Student: The target is a DUF6966 domain-containing protein from Gammaproteobacteria.

Target sequence: MILNDEISALNCILIKYREKKYKLPTVHDGNDATRVLQKFAGMGSINDLYICKSNGHNIEKSDELSVNGDFRNHLENIRQACATLSSKS

Starting nanobody, numbered sequentially along the chain: EVQLVESGGGLVQTGGSLRLSCTASGSISSLNAMGWYRQVPGTQYELVAGIFSRDYILYEDSVKGRFTISRDNAKNTLYLQMNSLKPEDTGMYYCAGAKLSYSKASWGQGTQVTVSS

Here is the predicted structure of the unmutated complex.
């Protein structure tokens, strides 16, 4: 699995719909993976993000379900890969 | 080209319950994202509940604790259990689904939910 390709794809979605708060950094080691995982925690984290016009994103209603579906798939792939990499402490 | 058909709408009194069903012409396991939208006449439709990759679930704040989205791949059906219904829940309810990396969502024709006081 290519973790940094998933991060790049996720960041491209965020940029396209004008969301800059949650952009994820490139991961090179377990310490980087731990930092990424910390961004998933708490209310208002990237894990709570929904891409829609009412949240300030430049997206049409007809695109919402598929864009958020793709976003969620990338996000979960990233979480799983980071969890694996960080567990080798 | 997945076709979606909703059922289970109707007229119900405040405090009542309804269960909406959405069946697909193809396997729903091929859909990366599914959801229920609703529209009150004269407004834009909004997501009520969505189910995404690895069963991540989102609810609109106004329905949290009252509505439950679920899907049953064996029955090829997406459900919306609606409890403690309020007049504000009145609207046309649509089922929608999207495949991974496929830009166009499929939409049902809708089922009317009317909640009387």
């Amino acid at each position: 699995m290519i973790l940094n390709d998933e991060i790049s794809a996720l960041n491209c979605i965020l940029i396209k719909y004008r969301e800059k708060k949650y952009k994820l950094p490139t991961v090179h080691d377990g310490n980087d993976a731990t930092r990424v995982l910390q961004k998933f925690a708490g209310m208002g984290s990237i894990n709570d993000l929904y891409i829609c016009k009412s949240n300030g994103h430049n997206i049409e209603k007809s695109d919402e379900l598929s864009v958020n579906g793709d976003f969620r798939n990338h996000l979960e792939n990233i979480r799983q890969a980071c969890a694996t990499l960080s567990s080798k402490s | 080209e997945v076709q979606l058909v909703e059922s289970g709408g109707g007229l119900v009194q405040t405090g009542g319950s309804l269960r909406l069903s959405c069946t697909a012409s193809g396997s729903i396991s091929s859909l990366n994202a599914m959801g229920w939208y609703r529209q009150v006449p004269g407004t834009q439709y909004e997501l009520v509940a969505g189910i995404f990759s690895r069963d991540y679930i989102l609810y609109e704040d106004s329905v949290k604790g009252r509505f439950t989205i679920s899907r049953d791949n064996a029955k090829n059906t997406l459900y919306l259990q609606m409890n403690s219904l309020k007049p504000e829940d009145t609207g046309m309810y649509y089922c929608a689904g999207a495949k991974l990396s496929y830009s166009k969502a499929s939409w049902g024709q809708g089922t009317q939910v009317t909640v009387s006081s």

All the structures and outcomes we discuss are computed predictions, not measurements.

What does Arg54Gln/Lys99Asn do to the nanobody?

Tutor: Computed binding goes down. In CDR2, Arg54 rests against the target's Glu76 and hydrogen-bonds to its Asn77, whereas glutamine keeps only the Glu76 contact. Position 99 in CDR3 just grazes the target's Asp70 either way. Some contacts form elsewhere, but the binder's Glu46 loses its salt bridge to the target's Lys61. Removing positive charges near acidic residues may hurt, though the substitutions' effects can't be separated.

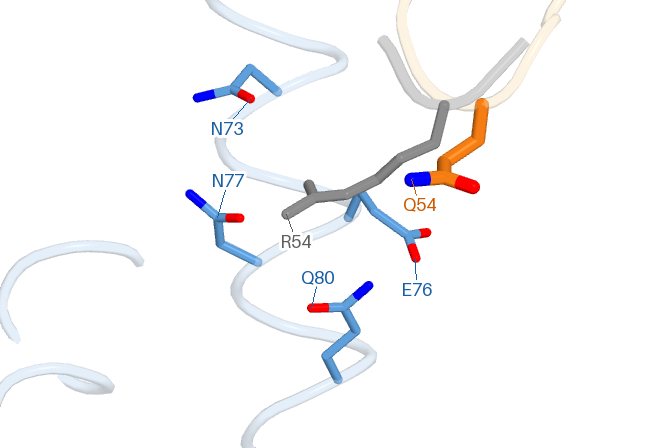
Arg54Gln is shown near the target's Asn73, Glu76, Asn77 and Gln80, with the old side chain gray, the new one orange and target residues blue. These views use one predicted model apiece and draw its polar contacts as dashes; the text follows the consensus of the predictions, so the two can differ.

Student: What about Ala98Asn?

Tutor: It sends computed binding sharply down. Ala98 in CDR3 sits against the target's Ser66, and with asparagine there is no reliable predicted pose. The loop, as it stands, may struggle to accommodate the larger polar group.

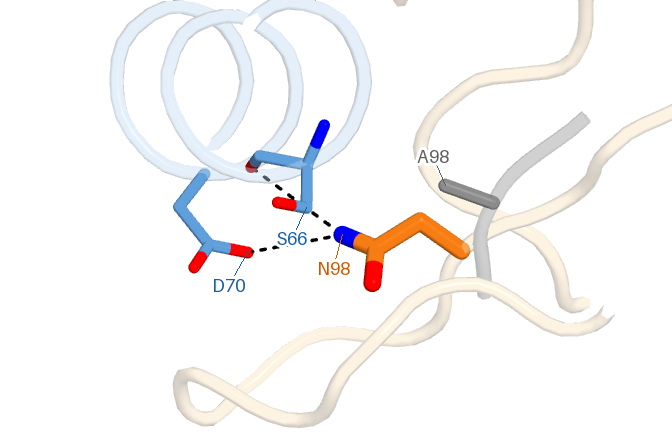
Ala98Asn is shown with the target's Ser66 and Asp70.

Student: And Ser101Thr, further along CDR3?

Tutor: Computed binding drops. Both residues hydrogen-bond to the target's Asp70 through their backbone, and the binder's Tyr102 now does too. The contacts don't explain the drop, though threonine's branched side chain may constrain the loop.

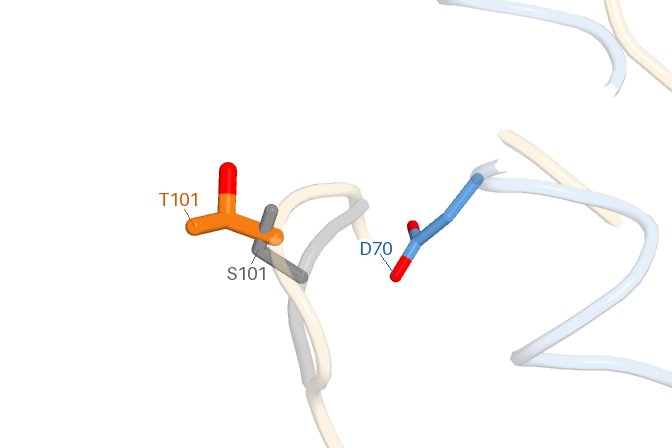
Ser101Thr is shown beside the target's Asp70.

Student: How does Tyr102Pro fare?

Tutor: Computed binding stays about level. Tyr102 only brushes the target's Ser66, and proline makes no consistent contact. The binder's Ser101 gains a hydrogen bond to Asp70 while its Ser103 loses one to Ser66, so the aromatic ring seems dispensable.

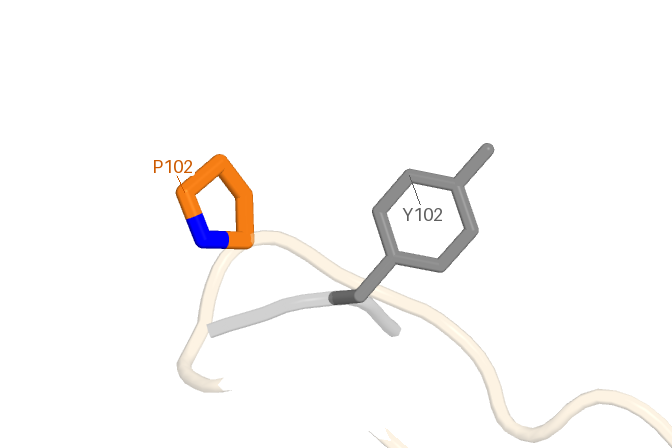
Tyr102Pro is shown, with no target residue near enough to draw.

Student: What happens with Arg54Asn?

Tutor: Down goes computed binding. Asparagine touches and hydrogen-bonds to the target's Glu76, but the bond to Asn77 disappears, as does the packing of the binder's Ser53 on the target's Asn73. New contacts from the binder's Tyr102 don't compensate. Together with the glutamine variant, this suggests that arginine's reach or charge suits this spot.

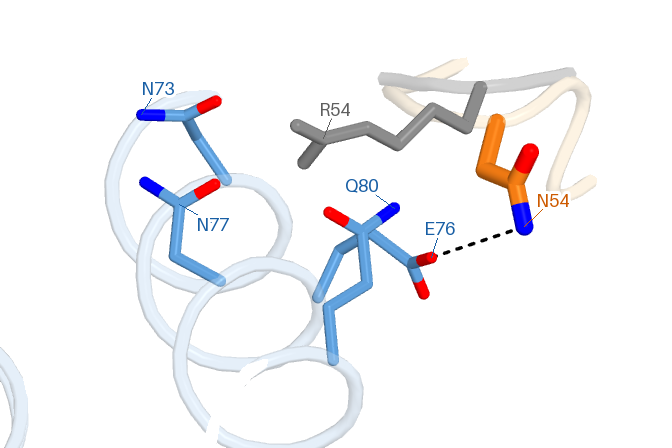
Arg54Asn is shown among the target's Asn73, Glu76, Asn77 and Gln80.

Student: And Phe52Tyr/Arg54Glu, both in CDR2?

Tutor: Computed binding falls, and the pose becomes uncertain. Phe52 normally nestles among the target's Leu65, Asn68, Gly69 and Arg72, where an added hydroxyl might not fit. Glutamate at 54 would put a negative charge near the target's Glu76. Either could be responsible.

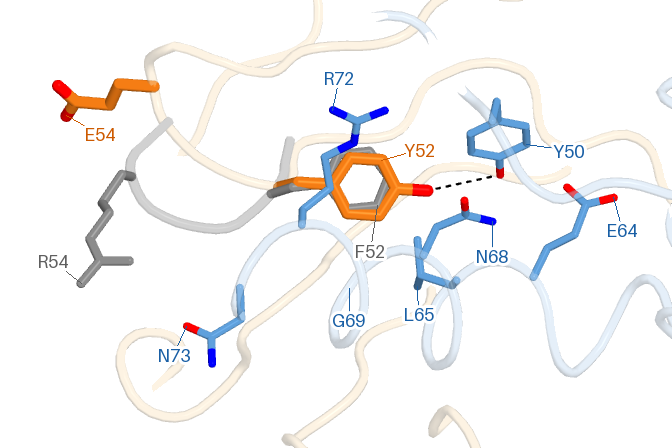
Phe52Tyr/Arg54Glu is shown with the target's Tyr50, Glu64, Leu65, Asn68, Gly69, Arg72 and Asn73.

Student: What does Ser101Gly do?

Tutor: Computed binding goes up, making this the best design so far. The backbone bond to the target's Asp70 survives without a side chain. The binder's framework residue Tyr37 also packs on the target's Leu65 and hydrogen-bonds to the backbone of Lys61 and Leu65. Glycine may let the loop settle more comfortably, which fits threonine's poorer showing.

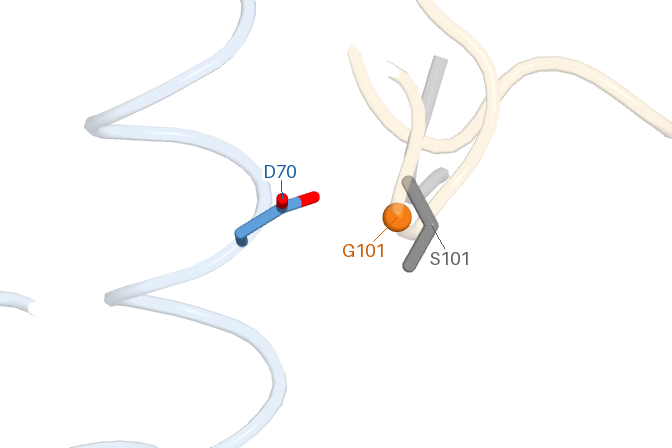
Ser101Gly is shown next to the target's Asp70.

Student: With Gly101 kept, what about Ala98Asn/Ser103Gly?

Tutor: Computed binding rises, and this becomes the best design so far. Asn98 still packs on the target's Ser66, and adds hydrogen bonds to that residue's backbone and to Asp70. Position 103 gives up its backbone bond to Ser66. In CDR1, Asn32 gains hydrogen bonds to the target's Asp70 and Asn73.

Ala98Asn alone did badly in the starting design, so context matters. Glycine at 101, 103 or both may give the loop freedom to place the amide, but no variant separates those possibilities.

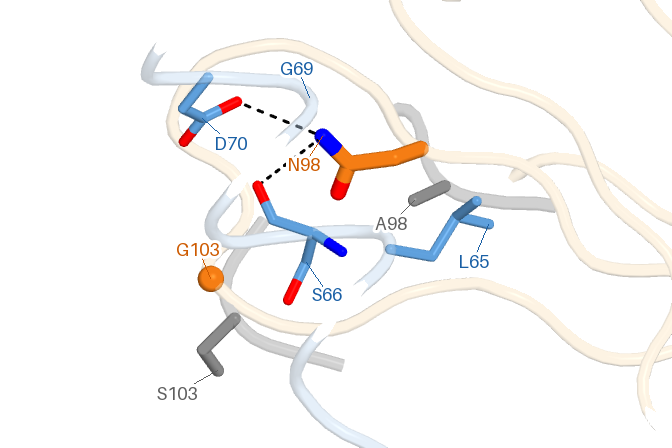
Ala98Asn/Ser103Gly is shown with the target's Leu65, Ser66, Gly69 and Asp70.

Student: Carrying those forward, how does Met34Tyr/Gly103Gln do?

Tutor: It brings computed binding down. Position 34 in CDR1 hardly reaches the target's Leu65 with either side chain. Gln103 restores the backbone bond to Ser66, and the binder's Lys104 forms a salt bridge with the target's Asp63, while Asn32 loses its bond to Asn73. The contacts give no clear explanation, but lost flexibility at 103 or extra bulk at 34 could matter.

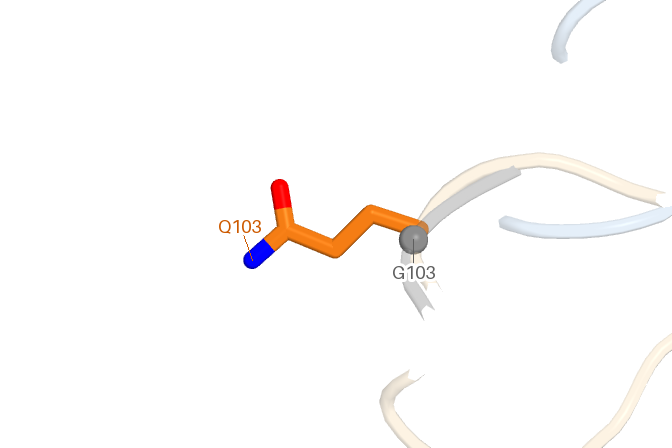
Gly103Gln is shown, with no target residue within drawing range.

Student: And Gly101Thr?

Tutor: Computed binding declines. Threonine loses the backbone bond to the target's Asp70, and the binder's Asn32 and Leu100 both lose interactions with the target's Asn73. Threonine has now fared worse than both serine and glycine, suggesting that a branched side chain suits this stretch poorly.

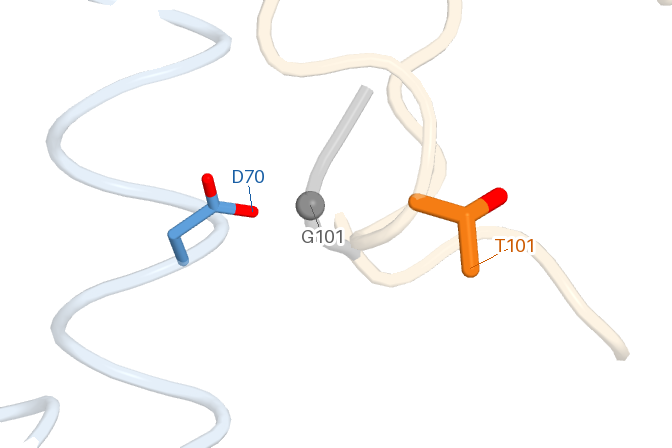
Gly101Thr is shown near the target's Asp70.

Student: What comes of Ala33Asp/Leu100Phe?

Tutor: A steep fall in computed binding, with no dependable pose. Ala33 in CDR1 lies against the target's Leu65, an unwelcoming neighbor for a charge. Leu100 in CDR3 fits against the target's Asp70, Asn73 and His74, where a rigid ring might clash. The blame can't be divided.

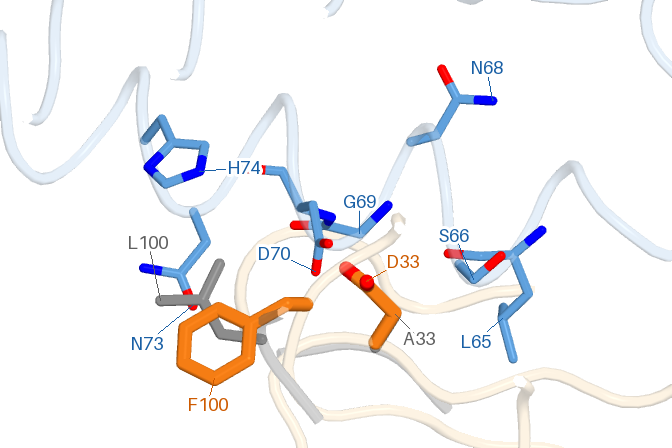
Ala33Asp/Leu100Phe is overlaid on the earlier design's pose, with the target's Leu65, Ser66, Asn68, Gly69, Asp70, Asn73 and His74.

Student: How about Ser53Pro/Gly97Asn?

Tutor: Computed binding goes far down, and the nanobody can't be placed with confidence. Ser53 in CDR2 only skims the target's Arg72 and Asn73, as Gly97 in CDR3 does Leu65. Such light contacts explain little. Proline restricts the backbone and replacing glycine takes up room, so either might distort a loop.

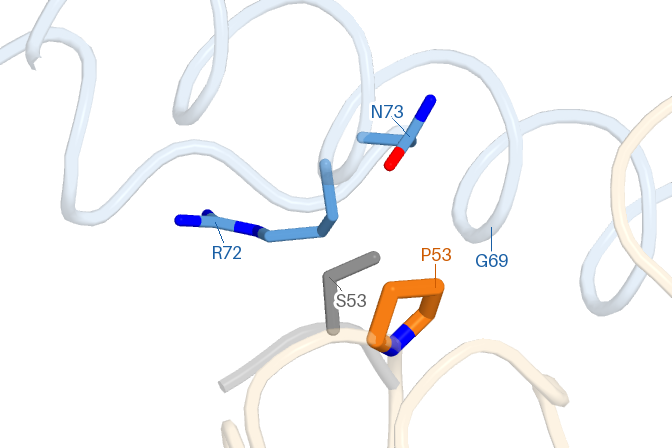
Ser53Pro is shown with the target's Gly69, Arg72 and Asn73.

Student: What is the effect of Tyr56Asp/Ala105Val?

Tutor: Computed binding drops heavily. Tyr56 in CDR2 lies against the target's Arg72, and aspartate trades that packing for a salt bridge. Val105 in CDR3 packs on the target's Leu65, which alanine scarcely reached, while Asn32 loses its bond to Asn73. An exposed salt bridge may be a poor replacement for a broad ring against arginine, although valine could contribute too.

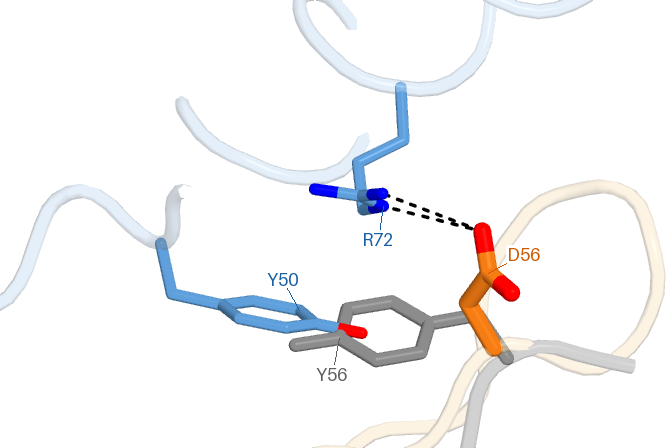
Tyr56Asp is shown with the target's Tyr50 and Arg72.

Student: And Tyr56His by itself?

Tutor: Computed binding plunges, leaving no trustworthy pose. This isolates position 56. Histidine's smaller, more polar ring probably can't match tyrosine against the target's Arg72, which agrees with the aspartate variant.

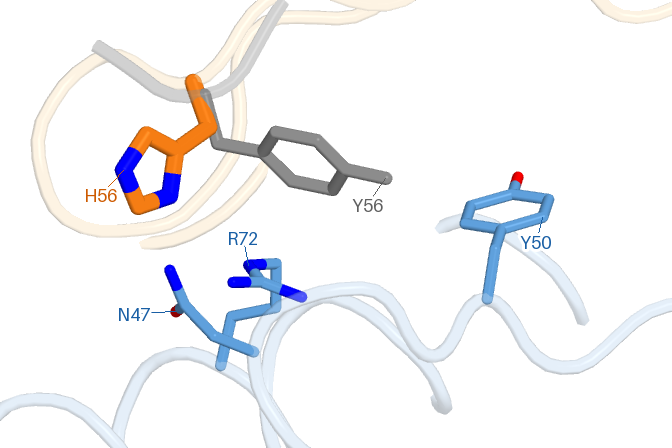
Tyr56His is overlaid on the earlier design's pose, with the target's Asn47, Tyr50 and Arg72.

Student: What does Gly35Asn/Asn98Gly give?

Tutor: Computed binding goes down a long way, and the pose is unresolved. Glycine at 98 removes the amide that bonded to the target's Ser66 and Asp70. Gly35 in CDR1 sits at the edge of contact with the target's Leu65, and asparagine there might crowd the interface. Either change could do the damage.

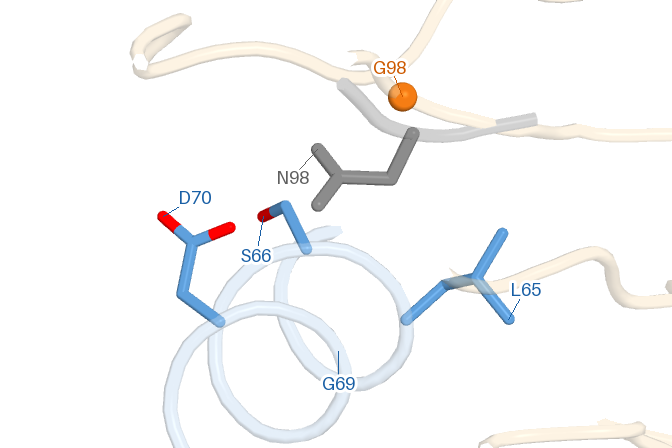
Asn98Gly is overlaid on the earlier design's pose, with the target's Leu65, Ser66, Gly69 and Asp70.

Student: And Asn32Tyr/Gly101Ser?

Tutor: There is a large drop in computed binding, with no convincing pose. Asn32 hydrogen-bonds to the target's Asp70, Asn73 and Gly69 backbone, an arrangement that bulky tyrosine is unlikely to reproduce. Serine at 101 also undoes an earlier gain, so tyrosine can't take all the blame.

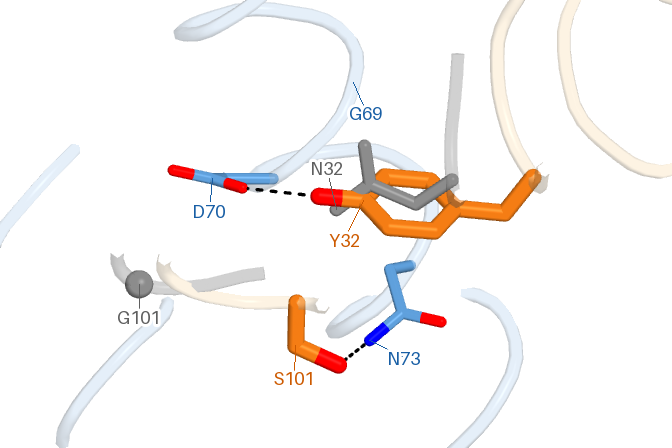
Asn32Tyr/Gly101Ser is shown with the target's Gly69, Asp70 and Asn73.

Student: How does Leu58His/Tyr102Glu turn out?

Tutor: Computed binding goes up, giving a new best design so far. His58 in CDR2 packs on the target's Tyr50, as leucine did. Neither tyrosine nor glutamate at 102 makes steady contact, and the binder's Tyr37 loses its bond to the target's Lys61 backbone. The contacts don't account for the gain. Histidine might pair well with the tyrosine ring, but neither substitution was tried alone.

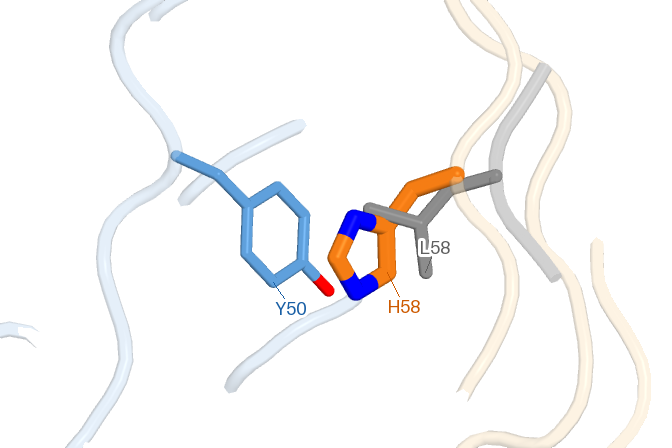
Leu58His is shown beside the target's Tyr50.

Student: Which design is best overall?

Tutor: That one, carrying Leu58His/Ala98Asn/Ser101Gly/Tyr102Glu/Ser103Gly. Its computed binding is far above the starting design's, and its predicted interface is confident.

Final sequence: EVQLVESGGGLVQTGGSLRLSCTASGSISSLNAMGWYRQVPGTQYELVAGIFSRDYIHYEDSVKGRFTISRDNAKNTLYLQMNSLKPEDTGMYYCAGNKLGEGKASWGQGTQVTVSS

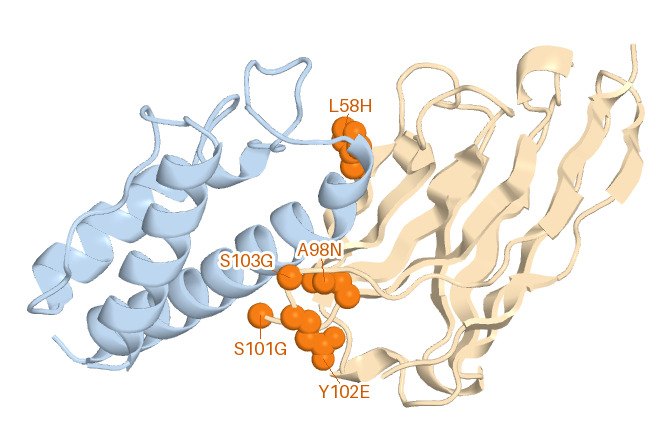
The final complex is shown with the target pale blue, the binder pale orange and side chains that differ from the start as orange spheres.

Student: So what does this target want from a binder?

Tutor: The predictions favor nonpolar and aromatic cover over the target's Leu65, Tyr50 and Arg72. The binder's Ala33, Tyr37, Leu47 and Phe52 surround Leu65, while Phe52 and His58 meet Tyr50. Against Arg72, tyrosine at 56 does far better than histidine.

Around the target's Asp70, they favor compact hydrogen-bonding side chains at binder positions 32 and 98, a backbone bond from Gly101, and Leu100 packed alongside. Asn98 appears only in a successful design when glycines occupy 101 and 103, so those are best kept together. Arginine is preferred at 54, near the target's Glu76, even though it ends up close to the like-charged Arg79. Position 102 seems tolerant.

They disfavor threonine at 101 and shorter neutral replacements for Arg54. Paired substitutions also caution, less conclusively, against bulk at 32, 35, 97 or 100, proline at 53, and negative charge at 33, 54 or 56. Added hydrogen bonds and salt bridges don't reliably raise computed binding, and loop fit seems to matter at least as much.